Mutations in a minibinder against a putative pre-16S rRNA nuclease

The target is a bacterial putative pre-16S rRNA nuclease.

Target sequence: MRIAALDVGEARIGVAVSDELGITAQGVGVVRRVGGRRDVEALAALLAPYTPERLVVGLPLALSGSEGPQAAKVRRFAEQAAAHLGLPLEFWDERLTTVAAERALLEADVRRRRRREVIDQVAATLILQGYLAARRP

Starting binder sequence: DLENYTEEEINALRKDLPHSKRIYEKQVQEIESDDGGELTEHDLEVLALMRRIFKKQARILIDIIEAYENQ

Folding the sequences together gives this model.
């Protein structure tokens, strides 16, 4: 089973996919958001070569575990994307994805466009790695 | 459980390692090809994280393939 994972931000969406057996995770691109249906269509185009069978979306929960406005926006986008793609949707608690230091490193101030795109893909990769690790016995 | 995978599945995993390496190397080049000058300390830490991610996945693949081959 190939699985896709998203790191949904306000400006960009980092995208990772697994291998066909759901063992490893790799970043495959970034969608630069322009709003509305066009974001979901761009995501579908990016994922088309991989034909994933499941969509995993990281939720940016507060340390308390509550959903703030950002998590609500992420949830809304994920539901629209999953419906458009015709895929089962699972949410992944981003607090479980990586040690706190690795996530903090990725969230540091990044001014260069190329670095931001790689970092977004790495963040999506970490989400997918955490998801796949939790499913292995 | 020595036969969790078919030979065809193992062959697919054997191809995943060089593919994953190519993606990792391309991302490293995207960071290193920035014309903004020298790599900062933050850049070096991101590159180290990327290397750990790649090596962790390579270890998983190698362990699966070797377990299959040692049956």
């Amino acid at each position: 089973m190939r699985i896709a994972a998203l790191d949904v931000g306000e400006a960009r969406i980092g995208v990772a996919v697994s291998d066909e057996l759901g063992i490893t995770a790799q970043g495959v691109g970034v969608v630069r958001r322009v709003g509305g249906r066009r974001d979901v269509e761009a995501l579908a185009a990016l994922l088309a070569p991989y034909t994933p069978e499941r969509l995993v979306v990281g939720l940016p929960l507060a340390l308390s575990g509550s959903e703030g406005p950002q998590a609500a926006k992420v949830r809304r986008f994920a539901e629209q994307a999953a419906a458009h793609l015709g895929l089962p949707l699972e949410f992944w608690d981003e607090r479980l994805t990586t040690v706190a230091a690795e996530r903090a490193l990725l969230e540091a101030d990044v001014r260069r466009r190329r670095r931001r795109e790689v970092i977004d893909q790495v963040a999506a990769t970490l989400i997918l790695q955490g998801y796949l690790a939790a499913r292995r016995p | 459980d020595l036969e969790n995978y078919t030979e065809e599945e193992i062959n697919a995993l054997r191809k995943d390692l060089p593919h994953s390496k190519r993606i990792y190397e391309k991302q490293v080049q995207e960071i290193e090809s920035d014309d903004g000058g020298e790599l900062t300390e933050h850049d070096l830490e991101v590159l180290a994280l990327m290397r750990r991610i790649f090596k962790k996945q390579a270890r998983i693949l190698i362990d699966i393939i070797e377990a299959y081959e040692n049956q």

All structures and effects on binding are computed predictions, presumably reasonable but not measured.

The first mutant, L49F + R52V + L61F, is predicted to be strongly affinity-reducing. In the starting design, binder L49 rests against target E102, L105 and L106, binder R52 forms a salt bridge with that glutamate, and binder L61 meets target T24. The mutant cannot be placed reliably on the target, so its contacts are unknown and no single mutation can be blamed.

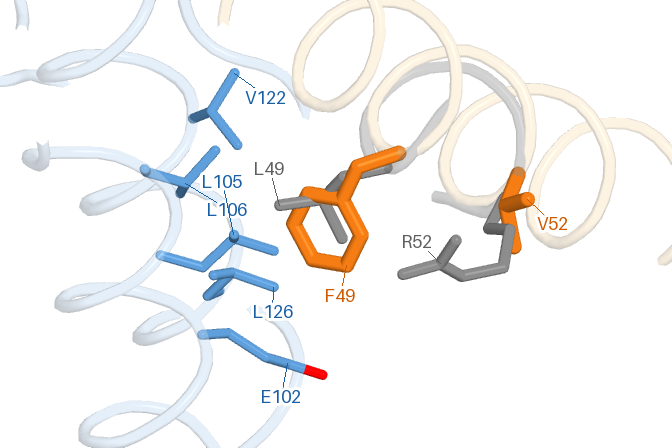
L49F + R52V near target E102, L105, L106, V122 and L126, with old side chains gray, new ones orange and target residues blue. In every panel, a dashed line is a polar contact in that particular model; the description keeps to bonds found in a majority of the models.

The D43S mutant's predicted engagement with the target remains steady. Serine replaces the salt bridge to target R115 with a hydrogen bond, which suggests that a neutral polar partner suffices. The starting design remains the running best.

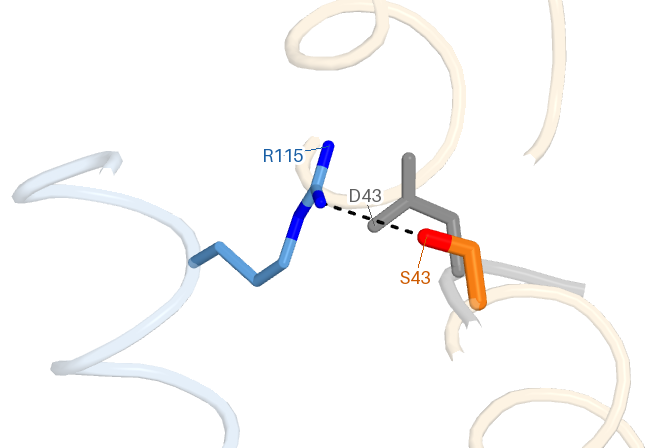
D43S beside target R115.

Judged against the running best, L13A + I31T + L49M confers diminished predicted binding. Alanine keeps target L21 but no longer reaches I23. Threonine trades packing against target V118 for a backbone hydrogen bond to R115, while methionine retains leucine's partners. Reduced hydrophobic contact may explain the decline.

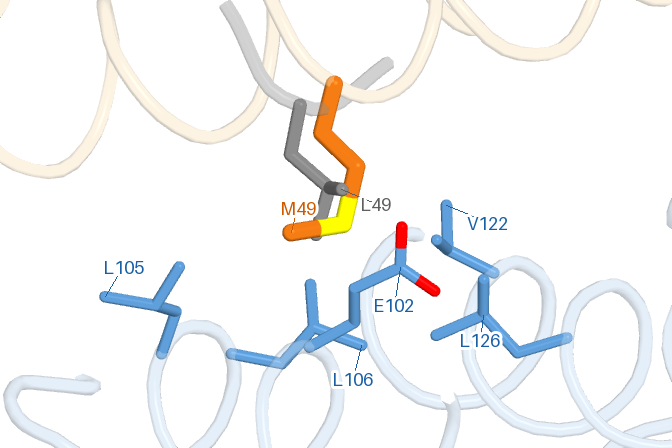
L49M among target E102, L105, L106, V122 and L126.

The expected effect of R52M is that binding gets neither stronger nor weaker. Methionine only grazes target E102, so the former salt bridge appears dispensable. The mutation is not retained.

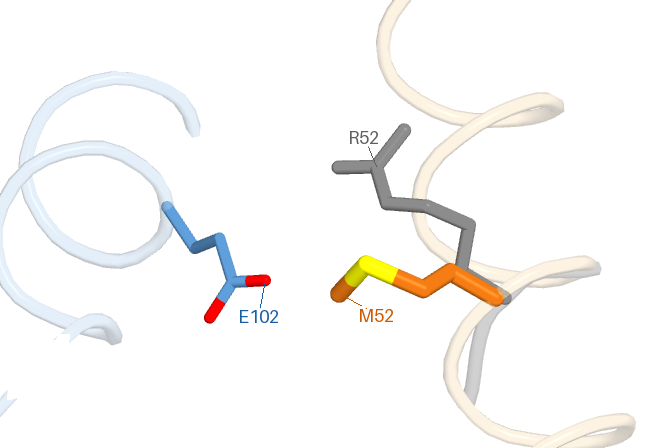
R52M beside target E102.

S20R + S33E + Q57R sharply lowers this binder's predicted affinity. Where serine skimmed target Q26, binder R20 forms a salt bridge with target D19 and hydrogen bonds to T24 and A25. However, binder E33 loses the hydrogen bond to target R114, and binder R57 loses the one to the target's A25 backbone. New polar contacts evidently do not guarantee a better design.

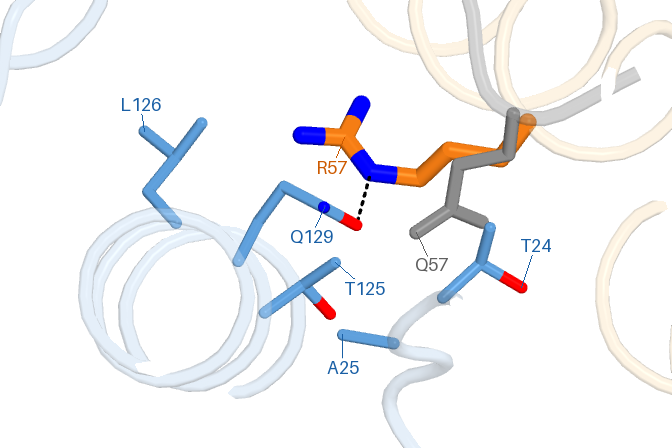
Q57R near target T24, A25, T125, L126 and Q129.

The set D34W + T40W + H42M is predicted to underperform the running best by a wide margin. Binder W34 lies against target R114, R115 and V118 instead of R112, and binder W40 reaches target R111. Methionine loses histidine's hydrogen bond to the target's L105 backbone. Packing against target L106 and V118 is lost elsewhere, so the added bulk may unsettle the second helix.

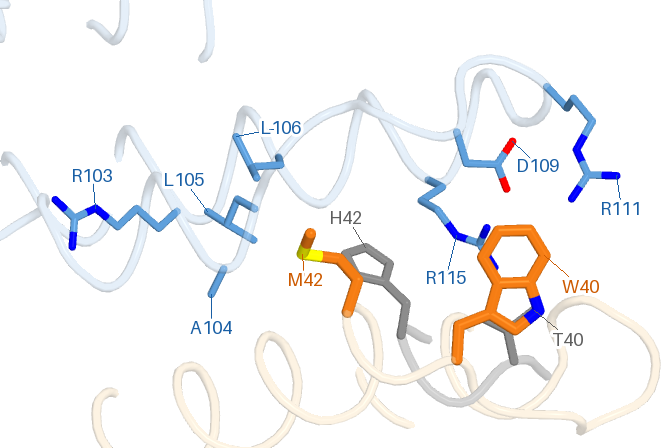
H42M + T40W near target R103, A104, L105, L106, D109, R111 and R115.

H19L is predicted to be affinity-neutral. This first-helix histidine only brushes target Q26, and leucine finds no lasting partner, so little changes. Histidine stays.

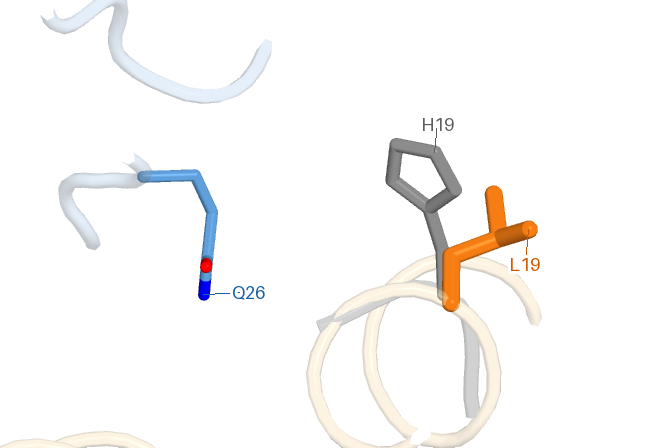
H19L beside target Q26.

With E30Y + D34Y + L49I, predicted engagement with the target fades greatly. Binder Y30 keeps target V118 and hydrogen-bonds to the R114 backbone, while binder Y34 exchanges target R112 for R114 and R115. Isoleucine adds target L126, but binder E45 and V46 lose target L105 and I119, respectively. Aromatic bulk around the loop is again a possible cause, though it is not isolated.

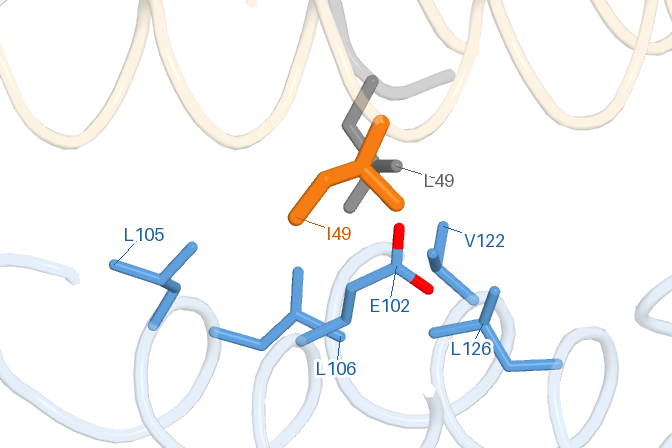
L49I among target E102, L105, L106, V122 and L126.

Compared with the running best, L13F + Q27F + L49I confers much poorer predicted binding. Phenylalanines replace a leucine that covers target L21 and I23 and a glutamine that hydrogen-bonds to target Q121. No dependable bound arrangement emerges, so the contacts cannot reveal which mutation matters.

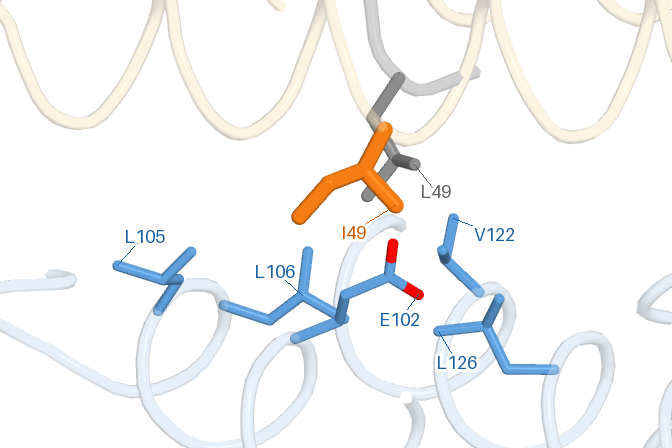
L49I with target E102, L105, L106, V122 and L126.

The expected effect of E30D is that binding gets stronger. The shorter side chain, late in the first helix, leaves target V118 for R114, while binder L49 shifts from target L106 to V122. A carboxylate plausibly suits an arginine neighbor better than a valine, although no salt bridge is seen. This mutant becomes the running best.

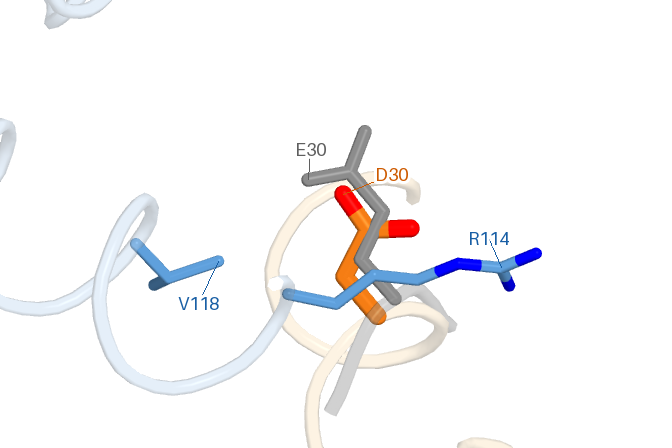
E30D near target R114 and V118.

Added to this binder, D1S + M50I + K56E leaves predicted affinity about unchanged. Binder positions 1 and 56 have no stable target partner before or after. Isoleucine scarcely reaches target V118 and V122, against which methionine packs, so some loosening seems tolerable in this combination. The set is not kept.

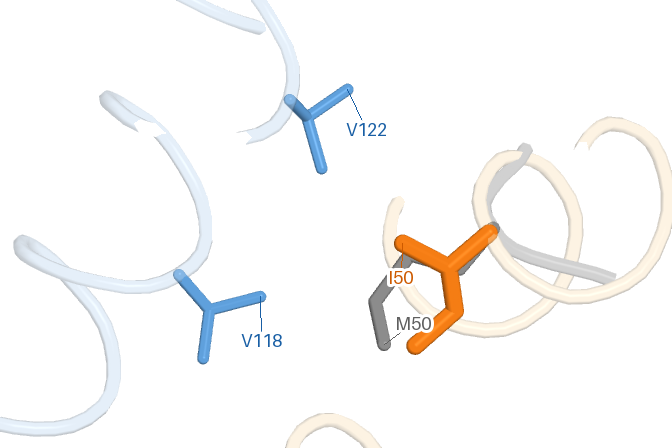
M50I near target V118 and V122.

The set E38P + K55E + Q57N is predicted to outperform the running best. Asparagine keeps target T24 and the hydrogen bond to the A25 backbone but gives up Q129. Proline, like the glutamate before it, only skims the target, and binder position 55 stays out of contact. Elsewhere, binder D16 gains a salt bridge with target R2. Proline may stiffen the loop, but the credit cannot be divided. All three mutations join E30D.

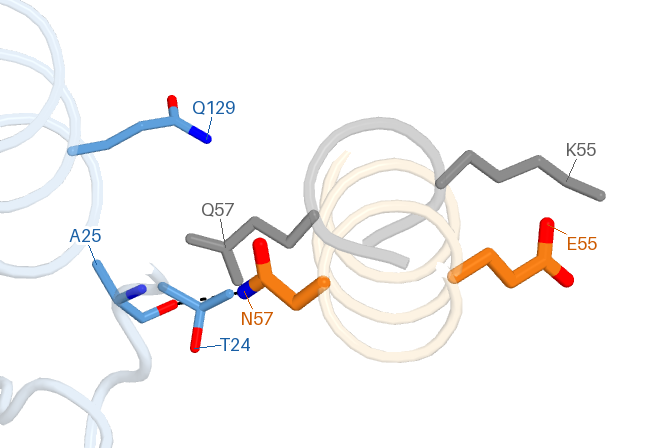
Q57N + K55E with target T24, A25 and Q129.

Q27L + G36L + I53G is predicted to be affinity-reducing. Binder L27 cannot make glutamine's hydrogen bonds to target Q121 and the G27 backbone. Binder L36 replaces a backbone hydrogen bond to target R112 with packing, and binder G53 loses contact with target T125. Either the lost polar bonds or a helix weakened by glycine could contribute.

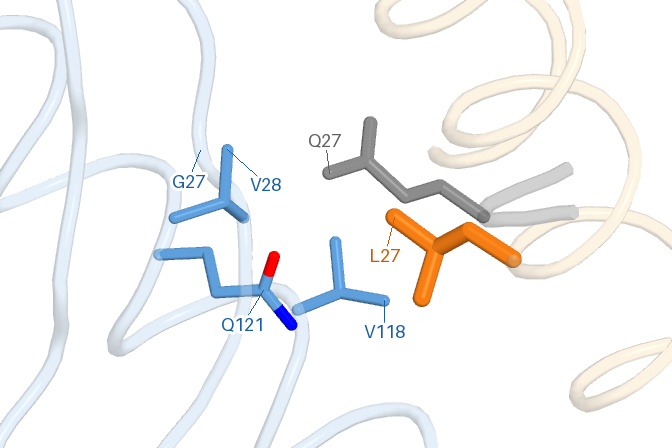
Q27L near target G27, V28, V118 and Q121.

The D30N + L49V + I64M mutant's modelled engagement with the target fades. Asparagine still meets target R114, though without a negative charge, and methionine lies more fully against target I23. Valine hardly reaches target E102, and neighboring binder residues lose target L105 and V122. Looser packing along the second helix and the missing charge are both plausible causes.

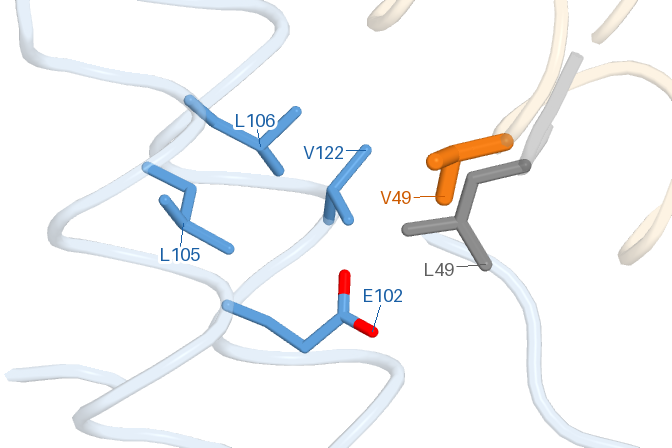
L49V among target E102, L105, L106 and V122.

Judged against the running best, D34G confers improved predicted binding. Aspartate touches target R112 and R115 and hydrogen-bonds to the backbone of R114 and R115, whereas glycine merely brushes R114. Binder L49 regains target V122, but the local contacts do not explain the gain. Glycine may let the loop turn with less strain. The mutation is carried forward.

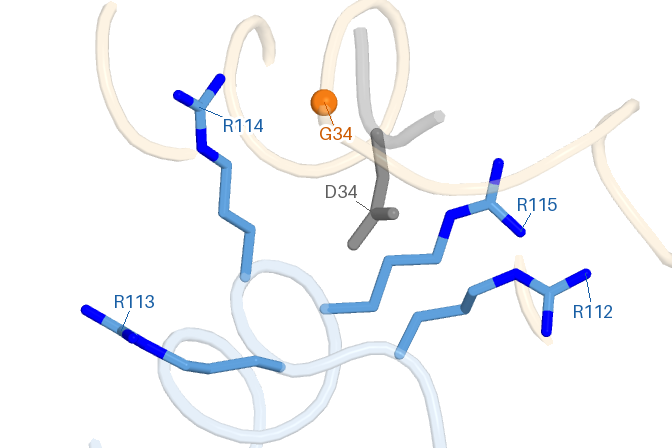
D34G near target R112, R113, R114 and R115.

The expected effect of D43K is that binding gets much weaker. Lysine loses the salt bridge to target R115 and finds no steady partner, and the backbones of binder I31 and G37 also release that arginine. Since serine is tolerated here in the starting design, charge repulsion or extra length is a likelier cause than the missing salt bridge alone.

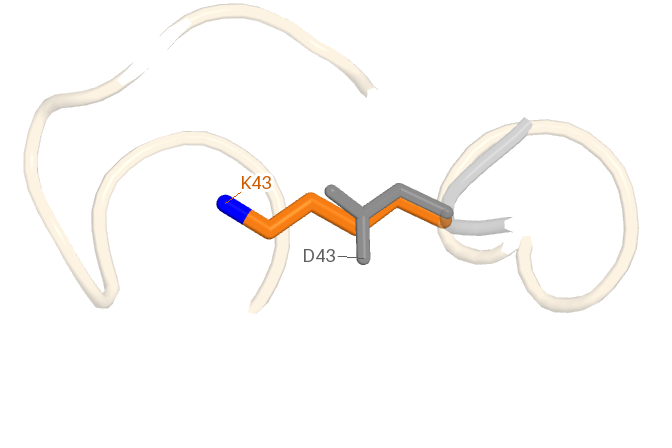
D43K, with the old binder laid onto the new pose and no target residue close enough to draw.

Y5F keeps this binder's predicted affinity about the same. Either ring rests on target L21, suggesting that the hydroxyl adds little. The running best keeps tyrosine.

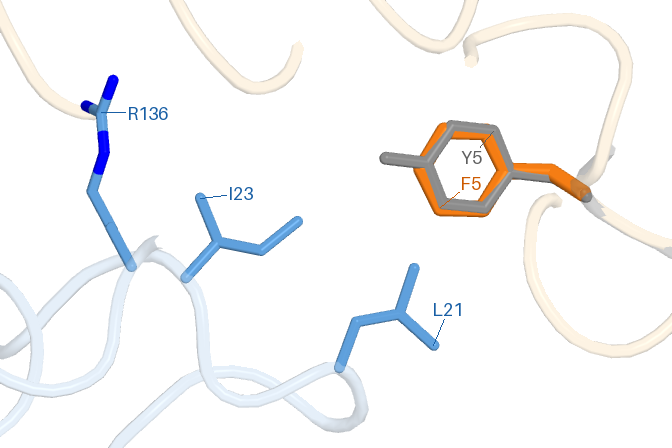
Y5F near target L21, I23 and R136.

I60E is predicted to roughly match the running best. This second-helix position moves from target T24 to I23, while the binder's distant loop gains polar contacts with target R112, R114 and R115. These bring no clear net benefit, and isoleucine stays.

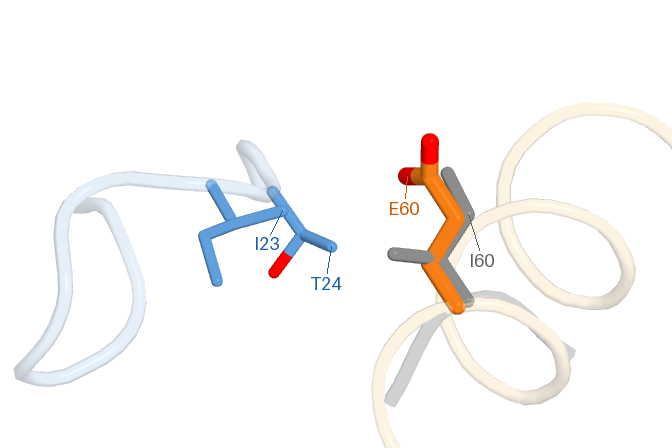
I60E near target I23 and T24.

The best design overall carries E30D + D34G + E38P + K55E + Q57N. It is predicted to bind far better than the starting design, with a confidently modelled interface.

Final binder sequence: DLENYTEEEINALRKDLPHSKRIYEKQVQDIESGDGGPLTEHDLEVLALMRRIFEKNARILIDIIEAYENQ

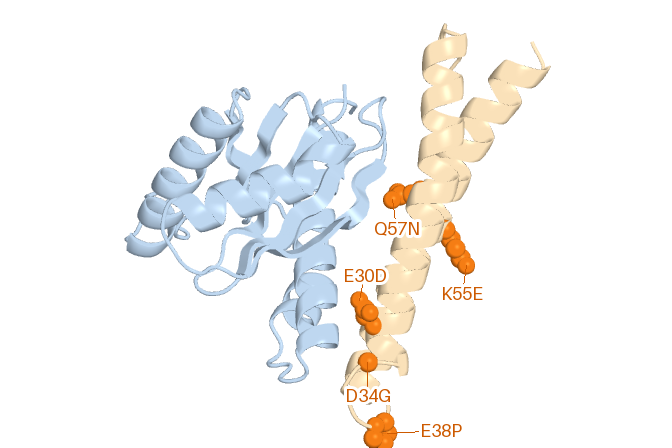
The whole final complex, with the target pale blue, the binder pale orange and side chains that differ from the start as orange spheres.

For this target, the predictions favor a binder that covers two hydrophobic patches. Binder Y5 and L13 cover target L21, while binder I31, V46, L49 and M50 present aliphatic side chains to the surface formed by target L105, V118, I119 and V122. Leucine is the safest choice at binder position 49, although its replacements all appear alongside other mutations.

Around these patches, the predictions favor polar partners: an acid at binder position 16 for target R2, glutamine at binder 27 for target Q121, histidine at binder 42 for the target's L105 backbone, and asparagine at binder 57 for the target's A25 backbone. None of these is tested alone.

The clearest predicted preferences face the target's arginine-rich stretch from R112 to R115. There the binder does best with a short acid at position 30, glycine at 34, and aspartate or serine at 43. The predictions argue against lysine at binder position 43 and, less certainly because the evidence comes from combined mutations, against large aromatics at 34 and hydrophobic side chains at 27.